# Side-chain choices in a nanobody against translation machinery-associated protein 16

The target is translation machinery-associated protein 16 isoform X1 from Monomorium pharaonis, possibly one domain of it: MTGIKGKGKKDLLKTKKILHPNSRKINAIVKRSHKSANKQKSKLLNTIKHQLVGEKLMWFKQNMFPDECQWSEFDLADLLIKYIGRNDEELEQIEIKRSIGRRGRQHASREDVILMTKKEEQTQFDTCGIEIPNLFNRKQREMLRDWDGDLKLLPNFKFRRFGRKHLTDAVNREMQRIEKDG

The starting binder is a 125-residue nanobody: QVQLVESGGGSVQAGGSLRLSCAASGSISNILIMGWFRQAPGKEREGVAALLIQIGSTYYADSVKGRFTVSLDNAKNTVYLQMNSLKPEDTALYYCAARLFDSRGDGSFVDSAYWGQGTQVTVSA

Modelled complex:
Amino acid sequence: MTGIKGKGKKDLLKTKKILHPNSRKINAIVKRSHKSANKQKSKLLNTIKHQLVGEKLMWFKQNMFPDECQWSEFDLADLLIKYIGRNDEELEQIEIKRSIGRRGRQHASREDVILMTKKEEQTQFDTCGIEIPNLFNRKQREMLRDWDGDLKLLPNFKFRRFGRKHLTDAVNREMQRIEKDG
Amino acid sequence: QVQLVESGGGSVQAGGSLRLSCAASGSISNILIMGWFRQAPGKEREGVAALLIQIGSTYYADSVKGRFTVSLDNAKNTVYLQMNSLKPEDTALYYCAARLFDSRGDGSFVDSAYWGQGTQVTVSA
Repeated sequence: MTGIKGKGKKDLLKTKKILHPNSRKINAIVKRSHKSANKQKSKLLNTIKHQLVGEKLMWFKQNMFPDECQWSEFDLADLLIKYIGRNDEELEQIEIKRSIGRRGRQHASREDVILMTKKEEQTQFDTCGIEIPNLFNRKQREMLRDWDGDLKLLPNFKFRRFGRKHLTDAVNREMQRIEKDG
Repeated sequence: QVQLVESGGGSVQAGGSLRLSCAASGSISNILIMGWFRQAPGKEREGVAALLIQIGSTYYADSVKGRFTVSLDNAKNTVYLQMNSLKPEDTALYYCAARLFDSRGDGSFVDSAYWGQGTQVTVSA
């Protein structure tokens, strides 16, 4: 219709006629406004998805080990577990404030968001893996280190999934390793 | 710092059972993996079983699979190795080992782990 839906609004205003309620023109305008609204919703969701990926990558940029270290599945597992638990200090502060008894439900919405996020990330770790740039690739680590947060550069990263399976395989290899003890 | 204290070793006849314990103290919230290794005289140290504390997965060497079980008592911060149907070939010095978060090494569990003193298991024919 008008204003809210842009193109549909302009078309209706341009006619300056009282349209019959069930006319073909009104039905066409309604259909176009639904399509425009769905496109805008999809665009917003994609923008939010990119922002969330960007926040994840910024955390890994700030917390990944120096390049001098030889990266292993154990180092990556350590980093992933730290990532899943990154808000644990905040959870502890919320619990401390609740135990004092002044406002039992204060921060309940924030607490719920943190717990839901942590549960989802733990599930990803336990199943399909958490999707991050391939930190075993030196060029990918270097690119992440130099990244300034520009979301347009996200397609340059080579994403892989890492989780329980990768750590499990690494432990199995270590348990099969034979080493002479002097 | 993590300290590991093994117990439960001893002598037993073939077909018998023993239960080894590994009590962990110190900064135990940082433990990623706890494992059992063994070394017989004149032989190389070999992995026996491991428990990934954070995710609950377990691993066993083929030679002990079905006979040995690793488990965790969170309340006591103790990992157990239940050894059933023991054979003379199981005779060895058994070590508990733990790898922590934030341990930086070459990616080797053995090189970056904290180790217990070992407990002797002897299985007579």

The site is largely helical. Target residues F74, I81, F125, L167, V171 and M175 offer nonpolar surface among charged neighbors such as D75, D78, K82, R164 and E174.

All structures and all gains, losses and neutral effects are computational estimates, not measurements. Each design is made from and compared with the template, the best design so far. Mutations are always in the binder, and numbering is sequential along each chain rather than by an antibody scheme.

## 1. Position 28

CDR1 residue I28 has no steady contact with the target. What is the predicted effect on binding of I to L at position 28?

Prediction: Positive, and strongly so. L28 also stays clear, but binder L32 now lies against target F74, A77 and D78, suggesting an indirect effect on the loop's shape. This design becomes the template.

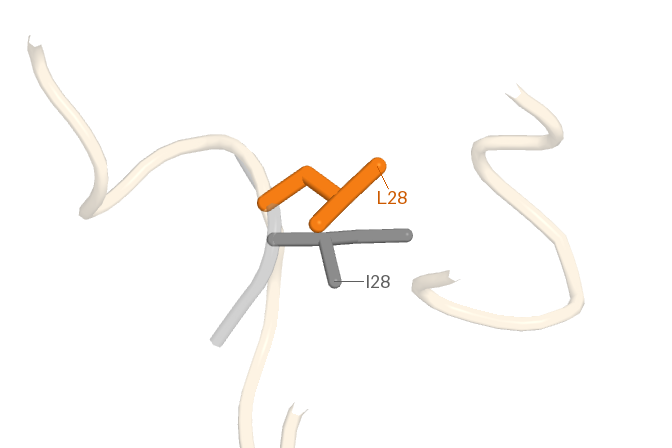
I to L at position 28, with no target residue near enough to draw; close-ups show old side chains in gray, new ones in orange and target residues in blue. Dashes in these pictures mark polar contacts in a single prediction; the text counts only contacts that most of the models share.

## 2. Position 101

In CDR3, F101 covers target D78, I81 and K82. If you tried F to L at position 101, what outcome would you anticipate?

Prediction: Essentially no change. L101 retains only D78, but a smaller hydrophobic side chain apparently suffices. The template keeps F101.

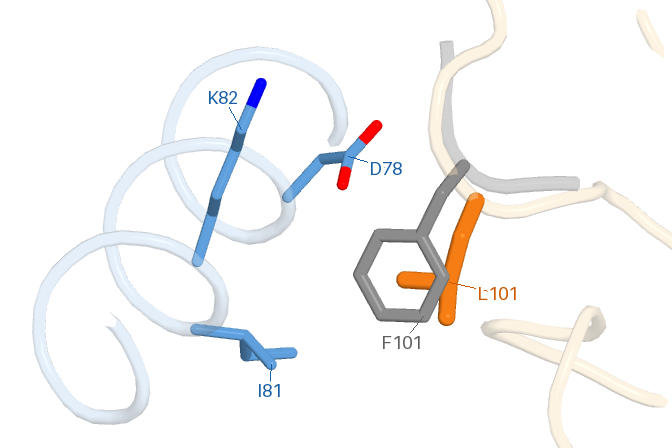
F to L at position 101, with target D78, I81 and K82.

## 3. Positions 32, 33 and 101

In CDR1, L32 meets target F74, A77 and D78, and I33 meets F74; F101 covers D78, I81 and K82. Would L to I at position 32, I to E at position 33 and F to G at position 101 be a predicted gain or loss?

Prediction: A large loss, with no reliable binding arrangement. Placing a charge beside F74 and removing a ring could both hurt, but their effects are not separated here.

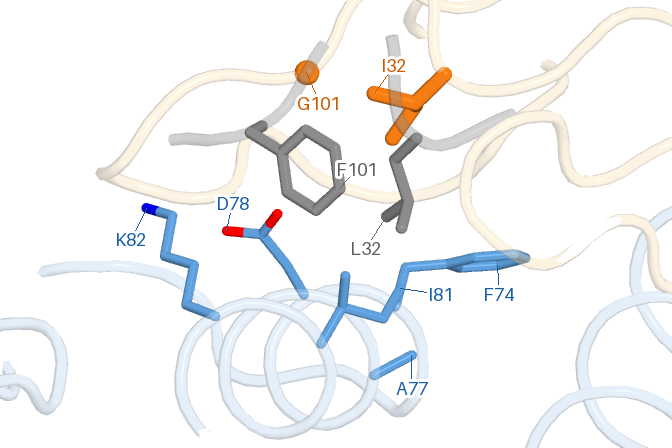
L to I at position 32 and F to G at position 101, with target F74, A77, D78, I81 and K82.

## 4. Position 105

G105 in CDR3 grazes target C69, Q70 and D75. Is G to M at position 105 an expected upgrade or downgrade?

Prediction: Neither; a sideways move. M105 finds no lasting partner, so its bulk seems to add nothing. The template stands.

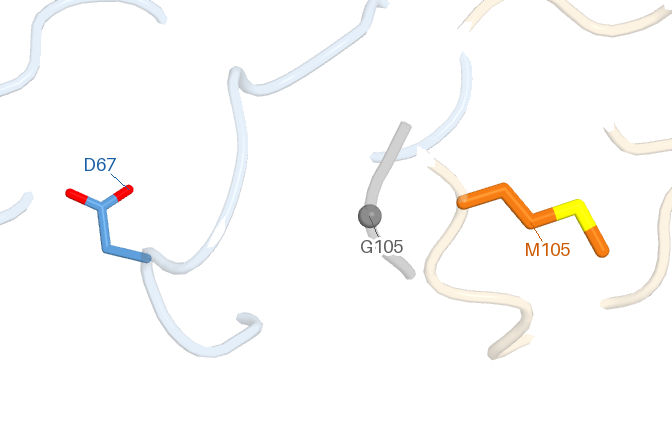
G to M at position 105, with target D67.

## 5. Positions 103, 106 and 109

In CDR3, S103 brushes target D75 and D78, D106 has no regular partner, and F109 contacts F74 and E174. What is the predicted effect of S to T at position 103, D to S at position 106 and F to L at position 109?

Prediction: Positive. T103 and L109 keep their predecessors' contacts, including the backbone hydrogen bond from 109 to E174, while S106 skims target S72. Binder S57 and T58 gain hydrogen bonds to target D126 and R164, respectively. No single mutation can be credited, and all three enter the template.

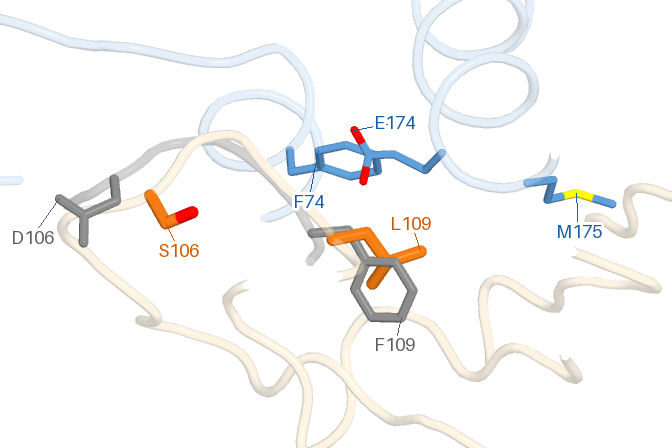
F to L at position 109 and D to S at position 106, with target F74, E174 and M175.

## 6. Position 57

S57 in CDR2 hydrogen-bonds to target D126. What would you anticipate from S to I at position 57?

Prediction: An improvement. I57 nestles against target R164, L167 and T168. Burying nonpolar surface, probably including the arginine's carbon chain, seems to outweigh the lost hydrogen bond. I57 joins the template.

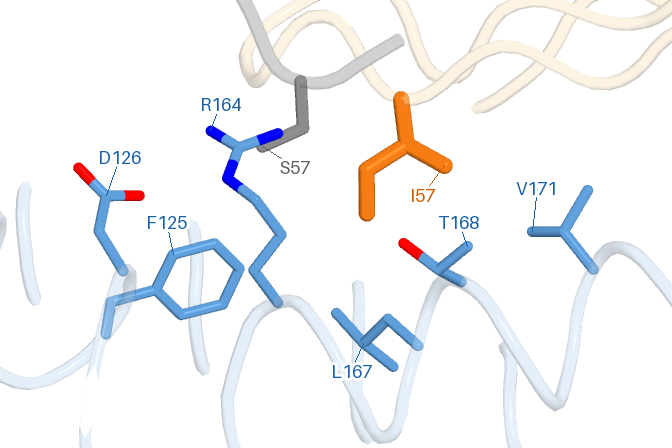
S to I at position 57, with target F125, D126, R164, L167, T168 and V171.

## 7. Positions 33, 99 and 109

I33, R99 and L109 all touch target F74. I33 also reaches V171, R99 forms a salt bridge with D75, and L109 meets E174. Would I to L at position 33, R to L at position 99 and L to F at position 109 be a predicted gain or loss?

Prediction: Neither one. All still touch F74; the V171 contact and salt bridge disappear, while F109 adds M175. The bridge may be dispensable, or its loss offset. The template is unchanged.

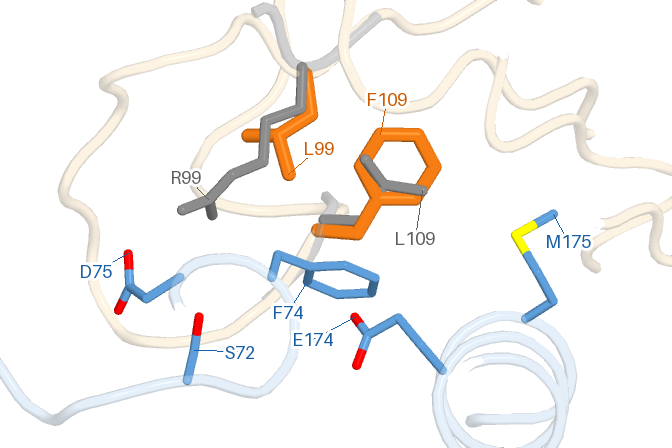
L to F at position 109 and R to L at position 99, with target S72, F74, D75, E174 and M175.

## 8. Positions 57, 99 and 102

I57 rests against target R164, L167 and T168, while R99 and D102 form salt bridges with D75 and K82, respectively. Are I to D at position 57, R to L at position 99 and D to G at position 102 an expected upgrade or downgrade?

Prediction: A large downgrade. D57 pairs with R164 and hydrogen-bonds to T168 but leaves L167, and both earlier salt bridges vanish. The new polar contacts apparently cannot compensate, though the blame cannot be apportioned.

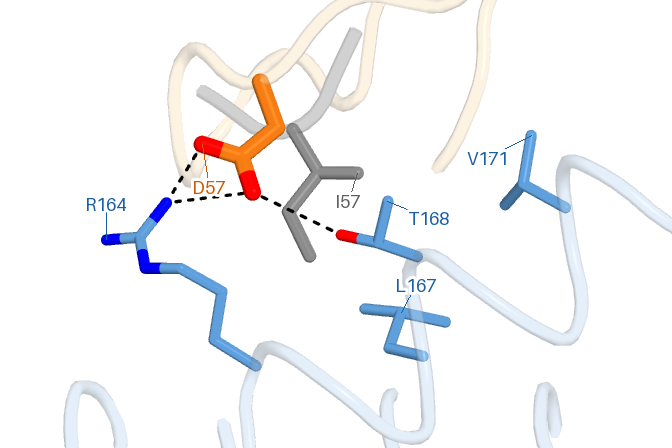
I to D at position 57, with target R164, L167, T168 and V171.

## 9. Position 110

V110 in CDR3 only brushes target E174. What is the predicted effect of V to I at position 110?

Prediction: Neutral. I110 reaches target E179, but an acidic neighbor probably offers little to an extra methyl group. V110 stays.

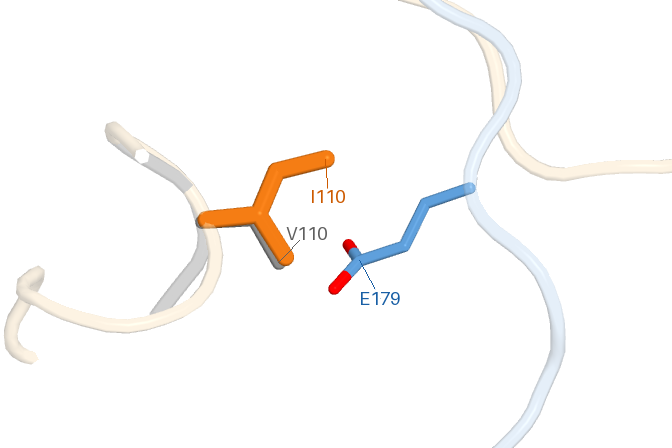
V to I at position 110, with target E179.

## 10. Position 101

F101 spans target D78, I81 and K82. If you tried F to G at position 101 alone, what would you anticipate?

Prediction: A steep decline. G101 hardly reaches D78, and binder I33 and L109 lose target F74. Since leucine was tolerated earlier, this position seems to need hydrophobic bulk, though not necessarily a ring. Glycine may also loosen the loop.

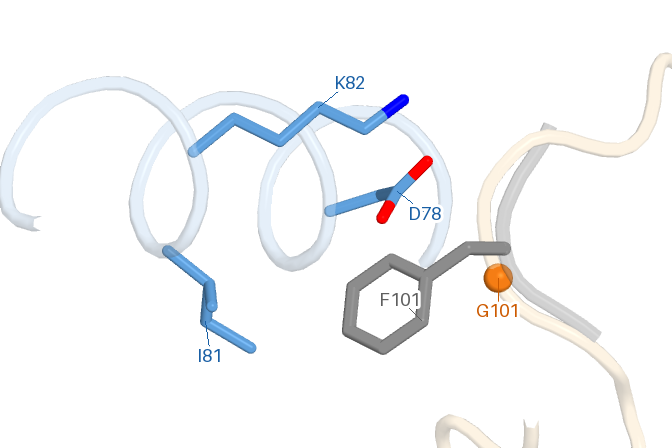
F to G at position 101, with target D78, I81 and K82.

## 11. Position 55

I55 in CDR2 sits against target I81 and F125, and its backbone hydrogen-bonds to R164. Would I to L at position 55 be a predicted gain or loss?

Prediction: Neither one. L55 preserves these interactions, suggesting that the patch accepts either branching pattern. I55 stays.

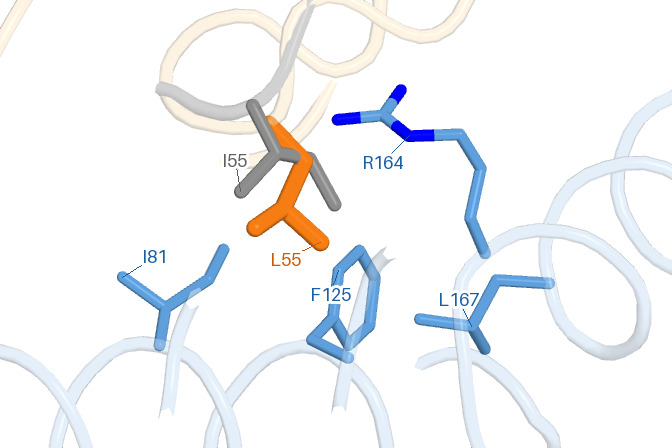
I to L at position 55, with target I81, F125, R164 and L167.

## 12. Position 55

Starting again from I55, against target I81 and F125, is I to S at position 55 an expected upgrade or downgrade?

Prediction: A large downgrade, and the complex can no longer be modelled with confidence. Serine could still offer the backbone hydrogen bond, so the missing hydrophobic side chain is the likely cause.

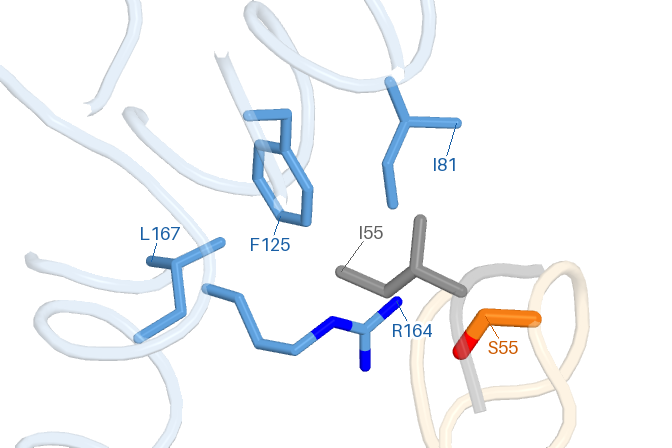
S replacing I at position 55, overlaid on the template's pose, with target I81, F125, R164 and L167.

## 13. Position 52

L52 in CDR2 lightly touches target A77, I81 and V171. What is the predicted effect of L to S at position 52?

Prediction: Strongly negative. S52 just grazes V171, the binder shifts, and its L32 and I33 lose contacts along the target's F74 helix. Despite its light touch, leucine may fill space that supports the surrounding interface.

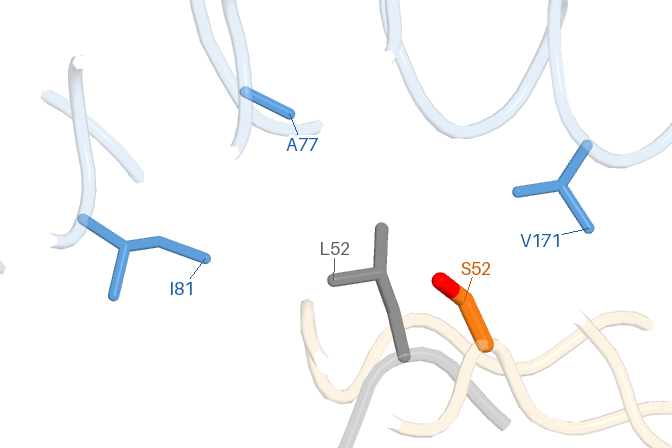
L to S at position 52, with target A77, I81 and V171.

## 14. Position 107

G107 in CDR3 skims target S72 and F74. What would you anticipate from G to L at position 107?

Prediction: Essentially no change. L107 settles against target Q70, W71 and S72, but contacts with this flanking loop seem to bring little net benefit. G107 stays.

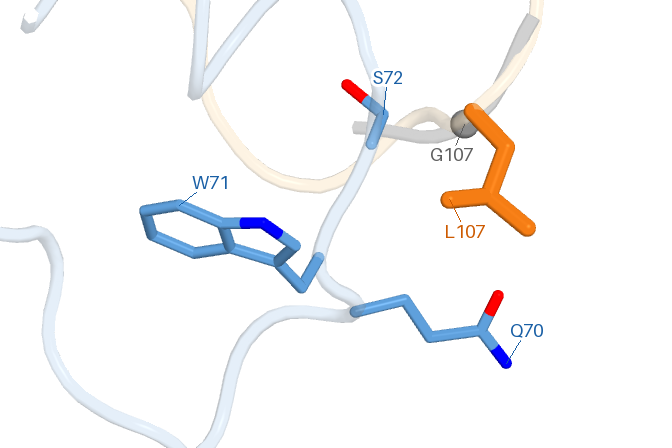
G to L at position 107, with target Q70, W71 and S72.

## 15. Positions 57, 103 and 109

I57 contacts target R164, L167 and T168; T103 brushes F65, D75 and D78; L109 meets F74 and E174. Would I to S at position 57, T to V at position 103 and L to F at position 109 be a predicted gain or loss?

Prediction: A loss. S57 returns to hydrogen-bonding with target D126, V103 remains marginal, and F109 keeps F74 and the backbone bond to E174. Given design 6, losing I57 is the likeliest cause, though the others may contribute.

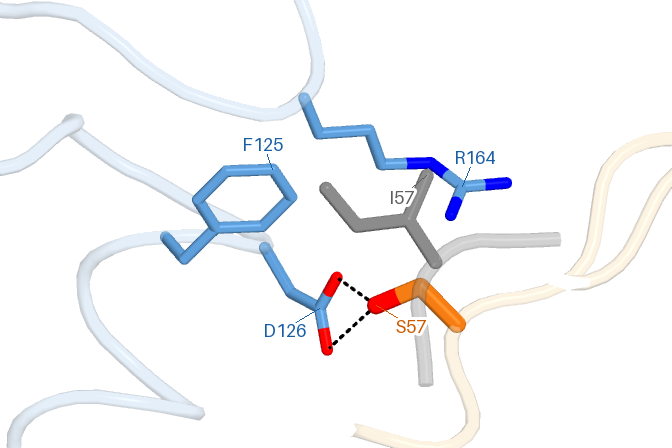
I to S at position 57, with the template overlaid on the new pose and target F125, D126 and R164 drawn.

## 16. Positions 105, 106 and 109

G105 grazes target C69 and Q70, S106 has no steady partner, and L109 meets F74 and E174. Are G to F at position 105, S to T at position 106 and L to R at position 109 an expected upgrade or downgrade?

Prediction: A large downgrade, with the binder repositioned. F105 reaches target P66 and C69, and T106 stays clear. R109 loses leucine's contacts and approaches target R177, so lost packing and charge repulsion are plausible causes, though this mutation is not tested alone.

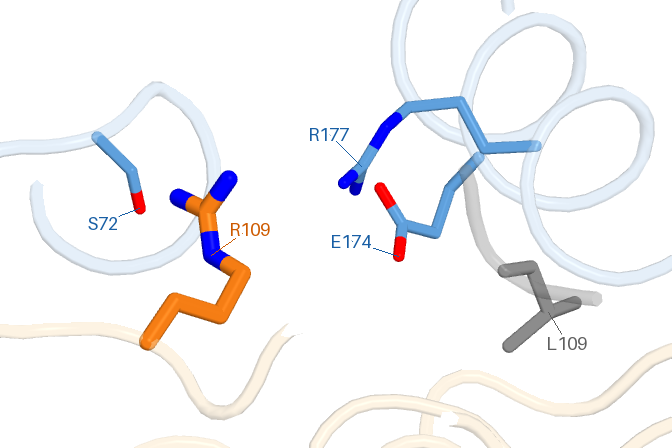
L to R at position 109, with the template overlaid on the new pose and target S72, E174 and R177 drawn.

## 17. Position 33

I33 touches target F74 and V171. What is the predicted effect of I to L at position 33 alone?

Prediction: Neutral. L33 keeps both partners, so either isomer seems to fit. I33 stays.

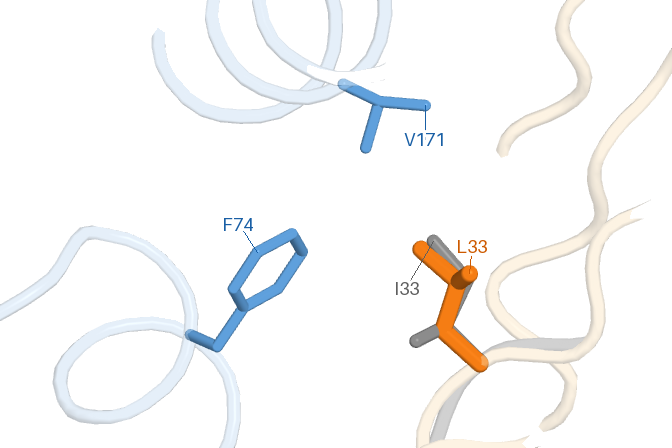
I to L at position 33, with target F74 and V171.

## What this target wants

Design 6 is the best overall, predicted to bind far better than the start through a confidently modelled interface. It carries L28, I57, T103, S106 and L109: QVQLVESGGGSVQAGGSLRLSCAASGSLSNILIMGWFRQAPGKEREGVAALLIQIGITYYADSVKGRFTVSLDNAKNTVYLQMNSLKPEDTALYYCAARLFDTRGSGSLVDSAYWGQGTQVTVSA

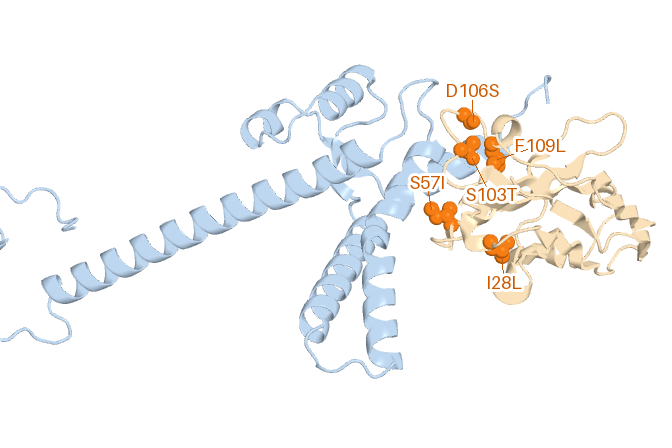
The whole final complex, with the target pale blue, the binder pale orange and side chains that differ from the start as orange spheres.

The predictions favor hydrophobic side chains across the target's helices. In CDR2, that means isoleucine or leucine at 55 against target I81 and F125, isoleucine at 57 against R164, L167 and T168, and leucine at 52 as likely support. In CDR3, position 101 suits phenylalanine or leucine near target D78 and I81. Binder L32, I33 and L109 gather around target F74, with L28 apparently helping indirectly.

The model also retains backbone hydrogen bonds from binder 55, 102 and 109, and salt bridges from R99 and D102, whose individual value is untested. Extra bulk at 105, 107 or 110 brings no predicted gain. The predictions argue against serine at 52 or 55 and glycine at 101 and, less certainly because other mutations accompany them, against charges at 33, 57 or 109.